Designing a minibinder against a Chryseobacterium PPC domain protein

An exposed strand edge poses a double chemical problem. Its backbone polar groups need partners to replace water, while the aliphatic and aromatic side chains beside it need a close-fitting cover. The target, a PPC domain-containing DNA-binding protein from Chryseobacterium, presented such a site. All the structures and binding effects here, however believable, were computed and not measured.

The target sequence was: MNSQIVTGNLWTAHKIEDCYIVKLQDKANITEALNDFIAYEKIKSGNISGVGIVKEMTLRFLDPTVKQYLYTHLNNPIDVQDISGCISESEGKPVLFLNATMEWKNETTLSGQLMDAKVYGCTEFLFYSINNTEMFTEKCLNLGKTSSWSFN

The starting binder, 64 residues long, was: MLVKKIGNKIIVIEQGPNYVHAKYIDLDDGDEGWVTVYVKDEPADDKTLEVALKILEAFIEFLQ

Predicted complex (target, then binder):
């Protein structure tokens, strides 16, 4: 059996071979906790996905018709259907990019780059490693810069 | 300052040079929520504020 449990500040990770299940505790700052996990386990590249309820969420959006980034901050708890992203190296340091998707009534979907949020209750993430190639790194960093709102 | 009533919810919308902000109050249970859409560190141009208001209204619908 190749599994182990690793514990950090406001997070616990269960490692199974090349994958991690990372649980964040209530009130954890998502980006701070995930970056602590990344540093603690010396993660350099890979994909991450998760779900949960968060509050004090900040999203970033670039509408193609405007030249300024728009940020949206919400204080209410929001059930986020998908928090997904990647980790890649930039200038020798791991960089985390996250995107949040909320699917609402009548097939309306809101999504944007997740800049920050606090866990409301518990959130869980699945991380798995991907070899850090120049191609993966460029795709990851470019996806973070091209995230946008969508209304269906 | 714009005030709307939708059903039993009151929505208060305010606009500044770089943001639009909404607070809602549910008159049935007193639940409150708010959302702000903003540009960092500089004034927003008129087109950007127009888009920001559309984003704000979308979130108001989801928070109800």
């Amino acid at each position: 059996m190749n599994s182990q449990i690793v514990t950090g500040n406001l997070w616990t990770a269960h490692k199974i071979e090349d994958c991690y299940i990372v649980k964040l505790q209530d009130k954890a700052n998502i980006t701070e906790a995930l970056n602590d996990f990344i540093a603690y386990e010396k993660i350099k590249s890979g994909n991450i996905s998760g779900v949960g309820i968060v509050k004090e969420m900040t999203l970033r959006f670039l509408d193609p018709t405007v030249k300024q980034y728009l940020y949206t901050h919400l204080n209410n708890p929001i059930d986020v259907q998908d928090i997904s992203g990647c980790i890649s190296e930039s200038e020798g340091k791991p960089v985390l990019f996250l995107n949040a998707t909320m699917e609402w009534k009548n097939e309306t979907t809101l999504s944007g780059q997740l800049m920050d949020a606090k866990v409301y209750g518990c959130t869980e993430f699945l991380f798995y490693s991907i070899n850090n190639t120049e191609m993966f790194t460029e795709k990851c960093l470019n996806l973070g810069k091209t995230s946008s709102w969508s209304f269906n | 300052m714009l005030v709307k009533k939708i059903g039993n919810k009151i929505i208060v919308i305010e606009q500044g040079p770089n943001y639009v902000h909404a607070k809602y109050i549910d008159l049935d249970d007193g639940d409150e929520g708010w959302v702000t859409v903003y540009v960092k560190d500089e004034p927003a141009d008129d087109k950007t504020l127009e888009v920001a208001l559309k984003i704000l209204e979308a979130f108001i619908e989801f928070l109800q």

In the starting model, the binder's fourth strand paired with the target's edge, binder T36 and Y38 making backbone hydrogen bonds to target H73 and Y71. The following loop touched target Q68, and the binder's helix lay across a nonpolar patch including target L70, M102, W104 and L110. A script made each variant from the running best, initially this design.

The predicted effect of Q64N on binding was essentially null. Neither amide at the binder's last position held a steady contact with the target, so shortening the side chain apparently changed little. The starting design remained the running best.

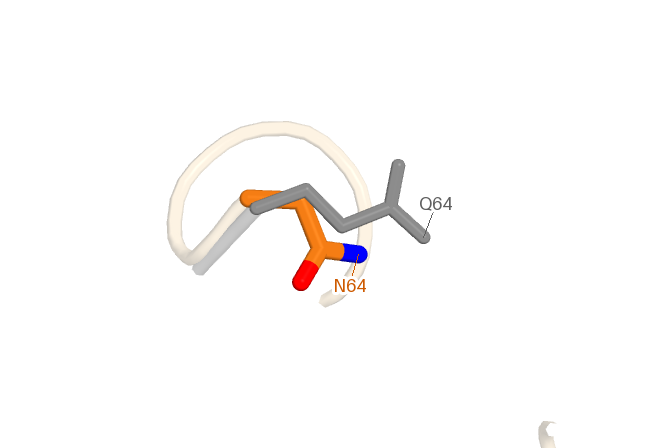
Q64N, with no target residue near enough to draw; in the close-ups, old side chains are gray, new ones orange and target residues blue. Only one of the repeated predictions is pictured each time, with dashes for its possible hydrogen bonds; the discussion ignores those that don't recur across predictions.

Against the running best, K40F+T48F+I55L was predicted to give a poorer binder. Binder F40 lay against target Y71 as the lysine had, and L55 in the helix traded target L70 for F61. Binder F48, lacking threonine's hydroxyl, gave up a hydrogen bond to target Q68, as did binder E42. Those polar losses may have mattered, but the replacements were not tested separately, and none was kept.

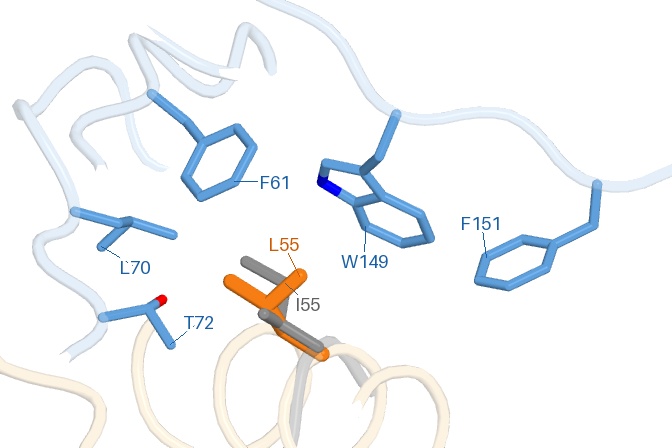
I55L beside target F61, L70, T72, W149 and F151.

In comparison to the running best, the binder carrying K47V showed a predicted gain in affinity. The lysine, early in the helix, had rested on target T65 and V66, whereas valine only grazed them. The contacts did not explain the gain, though shedding a flexible, charged side chain might have helped. This variant became the running best.

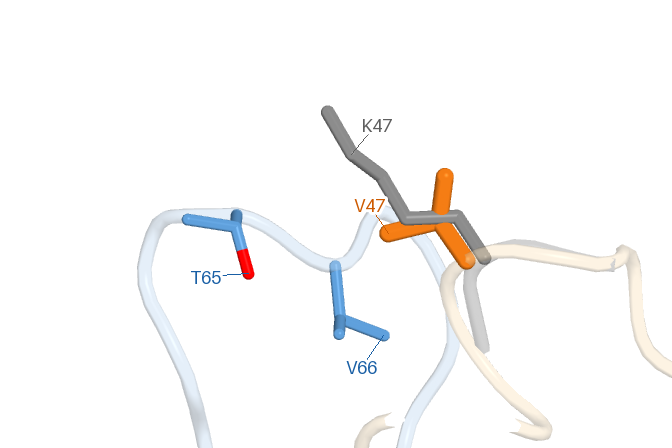
K47V beside target T65 and V66.

For W34S, the computed effect on binding was unfavorable. Serine in the binder's pairing strand kept the backbone-to-backbone hydrogen bond with target N75, but lost tryptophan's packing there and further hydrogen bonds to target N75 and N76. Several helix contacts also shifted. Serine's weaker preference for strands was one possible cause, and tryptophan stayed.

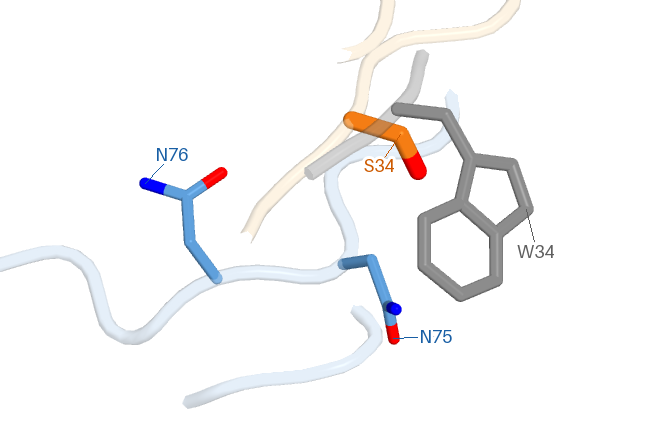
W34S beside target N75 and N76.

Set against the running best, V35Q+I55F+F62L was expected to make a much poorer binder. Binder Q35 still touched target L74 and added a hydrogen bond to T72, while F55 left target L70 and reached T72, L110 and F151. Near the helix's end, L62 kept target W104 but exchanged I78, M102 and L110 for T108 and F151. The new contacts perhaps failed to make up for that lost nonpolar cover, although no single replacement could be blamed. All were discarded.

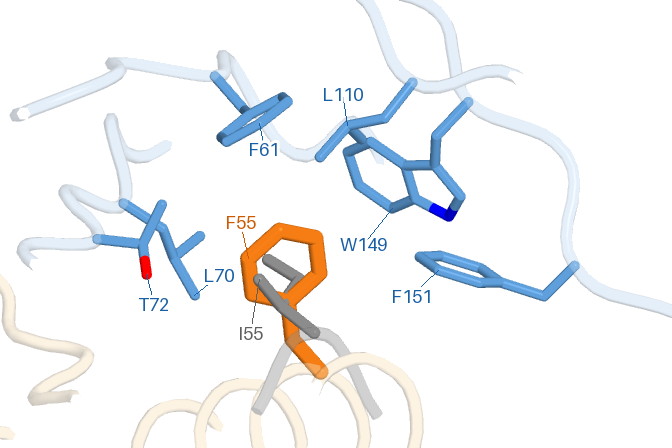
I55F among target F61, L70, T72, L110, W149 and F151.

Compared with the running best, the binder carrying I25T+K40E+I55R gained predicted affinity. Binder position 25 made no steady target contact before or after. Binder E40 kept its packing on target Y71 and added a hydrogen bond, which suits a carboxylate beside a tyrosine. Binder R55 covered target F61, L70 and W149 as isoleucine had, since arginine has a nonpolar stem beneath its charged tip. The binder's loop meanwhile lost contacts with target Q68. Credit could not be divided, and all three replacements entered the running best.

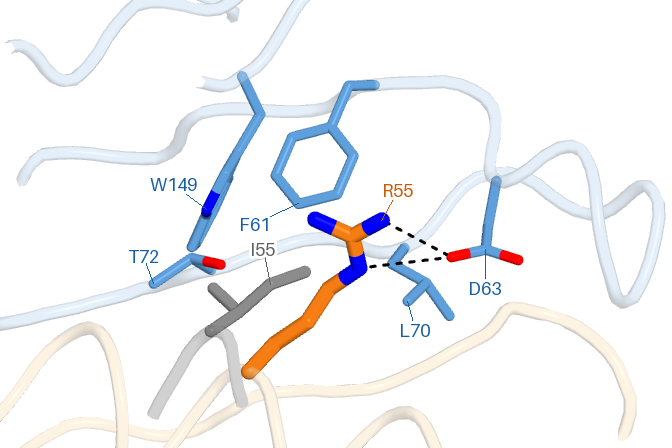
I55R among target F61, D63, L70, T72 and W149.

The modelled effect of V37S+D41E+R55A on binding was strongly unfavorable. Binder S37 swapped packing on target T72 for a hydrogen bond, and E41 in the loop formed one with target Q68. Binder A55 still touched target W149 but no longer reached F61 or L70. Taken together, the changes suggested that added hydrogen bonds were a poor exchange for nonpolar packing here. The running best stood.

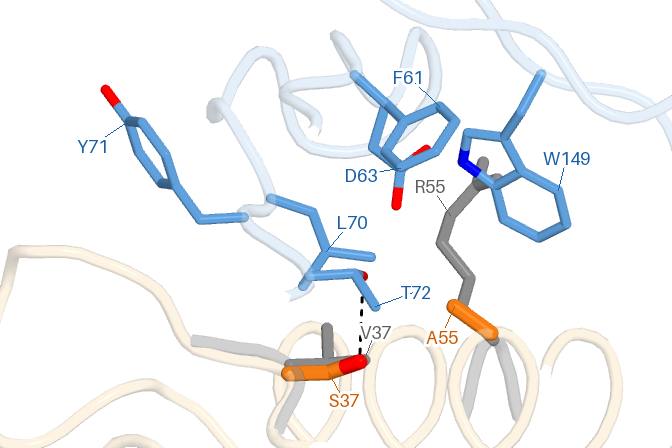
R55A and V37S near target F61, D63, L70, Y71, T72 and W149.

Against the running best, Y24F was predicted to yield a better binder. Removing the hydroxyl from this residue in the binder's third strand ended a hydrogen bond to target N76 and left no steady contact. Elsewhere, binder V51 gained packing on target D63, and binder F59 on target M102. The helix may have settled more closely, an indirect explanation at best. Y24F was carried forward.

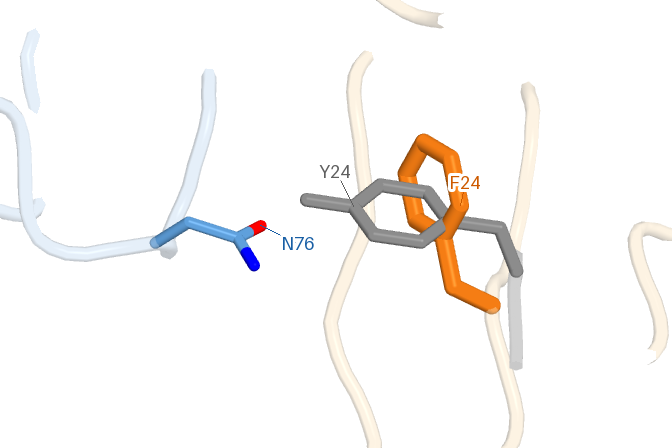
Y24F near target N76.

Relative to the new running best, the binder carrying E40D+A52V+F62R showed a loss of computed affinity. Binder D40 preserved glutamate's interactions with target Y71, and V52, like alanine, hardly met target L70. Binder R62 kept target W104 and hydrogen-bonded to T108 and the backbone of N152, but abandoned I78, M102 and L110. Binder R55 also lost target L70 and a hydrogen bond to the S111 backbone. Uncovering the nonpolar patch was a plausible cause, though not an isolated one, and the variant was dropped.

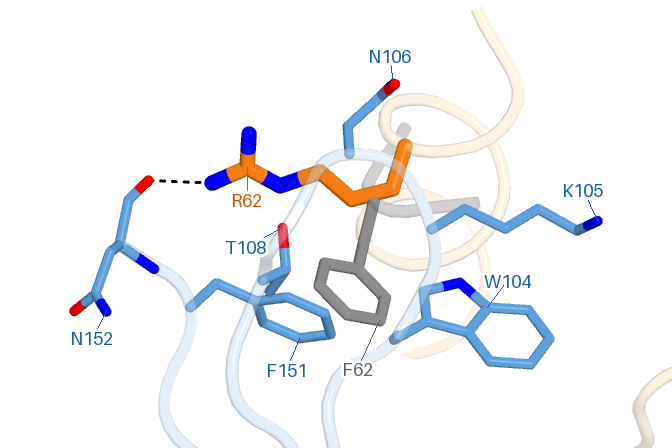
F62R near target W104, T108, F151 and N152, with the old binder laid onto the new pose.

The predicted effect of V37L+E61H+F62W on binding was unfavorable. Binder L37 packed on target T72 as valine had, and position 61 only brushed the target with either side chain. Binder W62 touched target W104 and T108 but not I78, M102 or L110. Leucine, arginine and tryptophan had now each lost those same partners, suggesting that phenylalanine fitted particularly well, although each had come with other replacements. Nothing was retained.

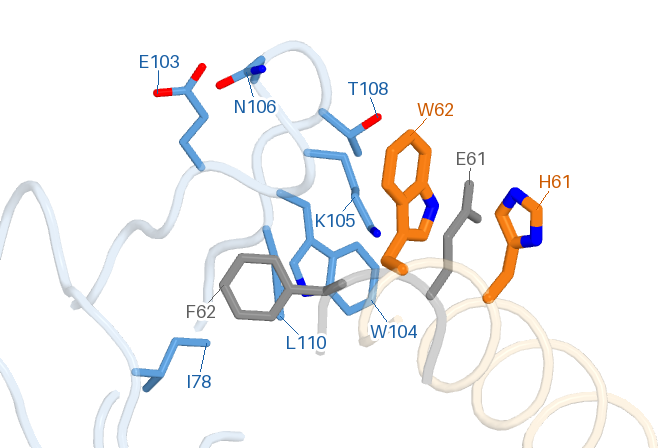
F62W and E61H near target I78, W104, K105, T108 and L110.

Against the running best, L63H was expected to leave a weaker binder. Leucine at the end of the binder's helix had packed on target N76, whereas the more polar histidine merely skimmed target W104. Binder F59 lost target L59 and M102, and binder R55 lost target L70, so the leucine may have helped seat the whole helix. It stayed.

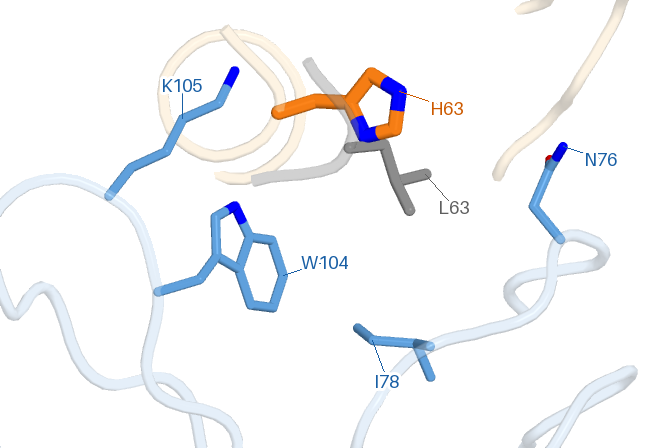
L63H near target N76, I78, W104 and K105.

In comparison to the running best, the binder carrying A58D showed no real change in predicted affinity. Both side chains at this helix position made only glancing contact with target L110, so the carboxylate probably escaped burial. Alanine was kept.

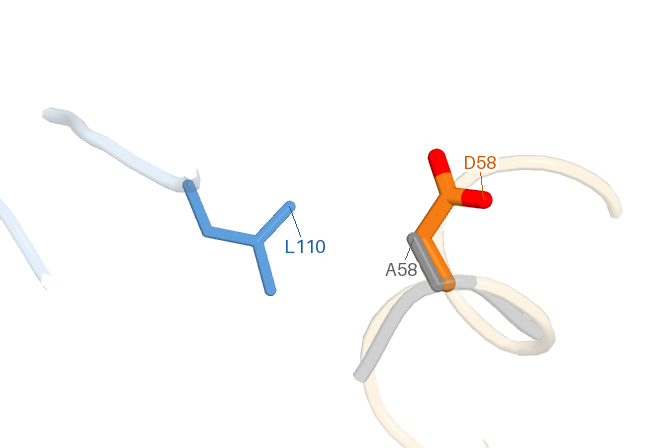
A58D beside target L110.

For W34P, the computed effect on binding was severely unfavorable. Proline still packed on target N75, but the backbone hydrogen bond to it disappeared, as did the bond between binder T48 and target Q68. Proline has no amide hydrogen to donate and bends a strand, which probably disrupted the pairing. The variant was set aside.

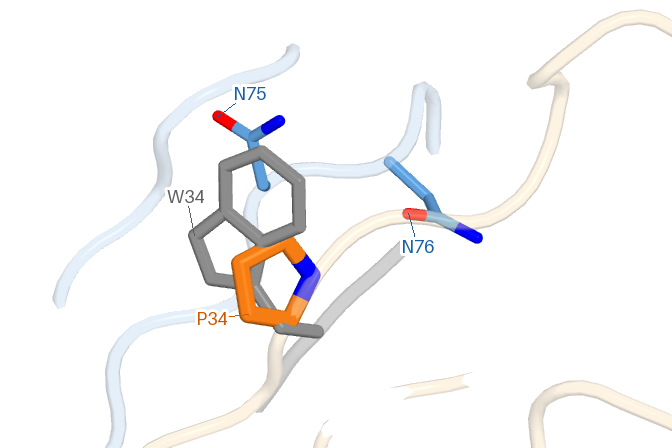
W34P beside target N75 and N76.

Against the running best, W34T was predicted to leave binding about the same. Threonine lost the packing on target N75, but kept the backbone pairing and added a hydrogen bond involving the backbone with target N76. The large ring therefore seemed dispensable. Threonine's branched, strand-favoring shape might explain why it fared better than serine, which had been tried in an earlier background. Tryptophan remained.

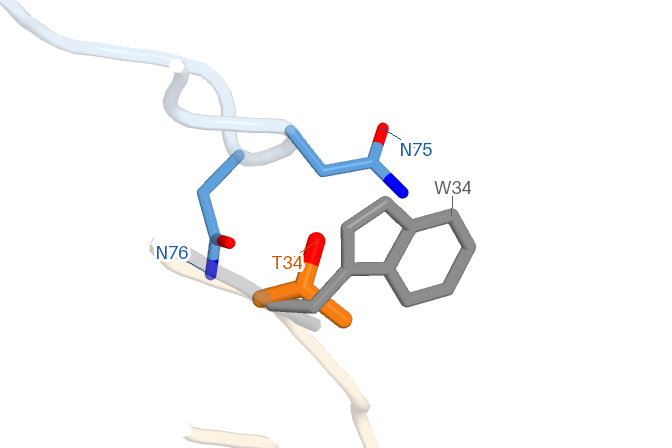
W34T beside target N75 and N76.

Compared with the running best, the binder carrying G33Y had much the same modelled affinity. Tyrosine in the binder's pairing strand packed on target N76, which glycine had scarcely reached. Covering this polar loop residue apparently offered little, and glycine was retained.

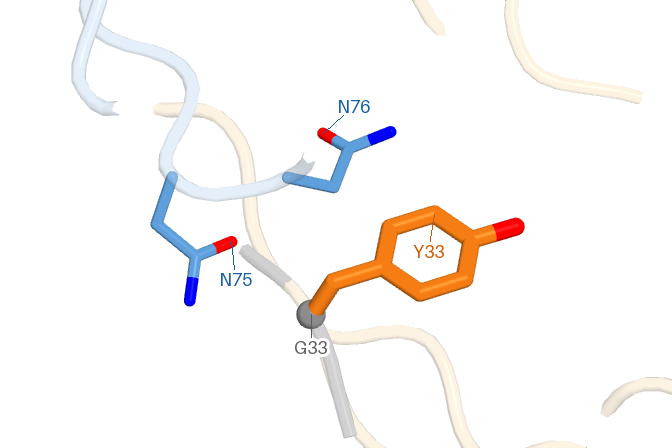
G33Y beside target N75 and N76.

The predicted effect of V35P on binding was strongly unfavorable. Binder V35 had packed on target L74, but proline only grazed L74 and H73. Neighboring binder W34 lost its backbone bond to target N75, and binder R55 and F59 lost target L70 and M102, respectively. Proline again seemed to distort the paired strand, and it was not kept.

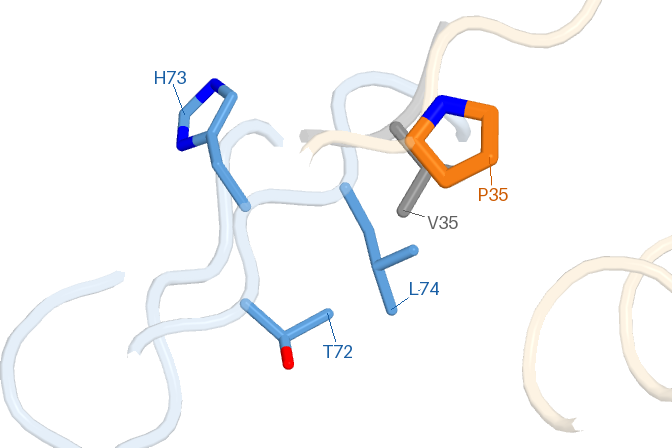
V35P beside target T72, H73 and L74.

The overall best design carried Y24F+I25T+K40E+K47V+I55R. It was predicted to bind far better than the start, with a confidently modelled interface.

Its sequence was: MLVKKIGNKIIVIEQGPNYVHAKFTDLDDGDEGWVTVYVEDEPADDVTLEVALKRLEAFIEFLQ

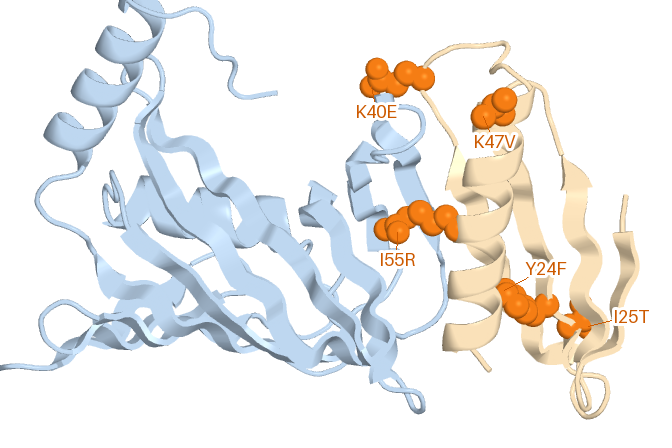
The final complex, with the target pale blue, the binder pale orange and side chains that differ from the start shown as orange spheres.

The predictions favored, first, an unbroken strand, with the backbones of binder positions 34, 36 and 38 pairing with target N75, H73 and Y71. Tryptophan or threonine served at binder position 34, and valines at 35 and 37 covered target L74 and T72. Glutamate at binder position 40 and threonine at 48 supplied hydrogen bonds to target Y71 and Q68.

Along the binder's helix, they favored a long side chain at 55, with arginine covering target F61 and L70 and bonding to the S111 backbone. Binder F59 and F62 covered the patch around target M102 and L110, with L63 against target N76, though F59 was never varied and positions 55 and 62 changed only in combinations. Away from close contact, valine was preferred to lysine at binder position 47, and phenylalanine to tyrosine at 24. The predictions argued against proline at 34 or 35, serine at 34 and histidine at 63, and more tentatively against trading nonpolar packing for extra hydrogen bonds.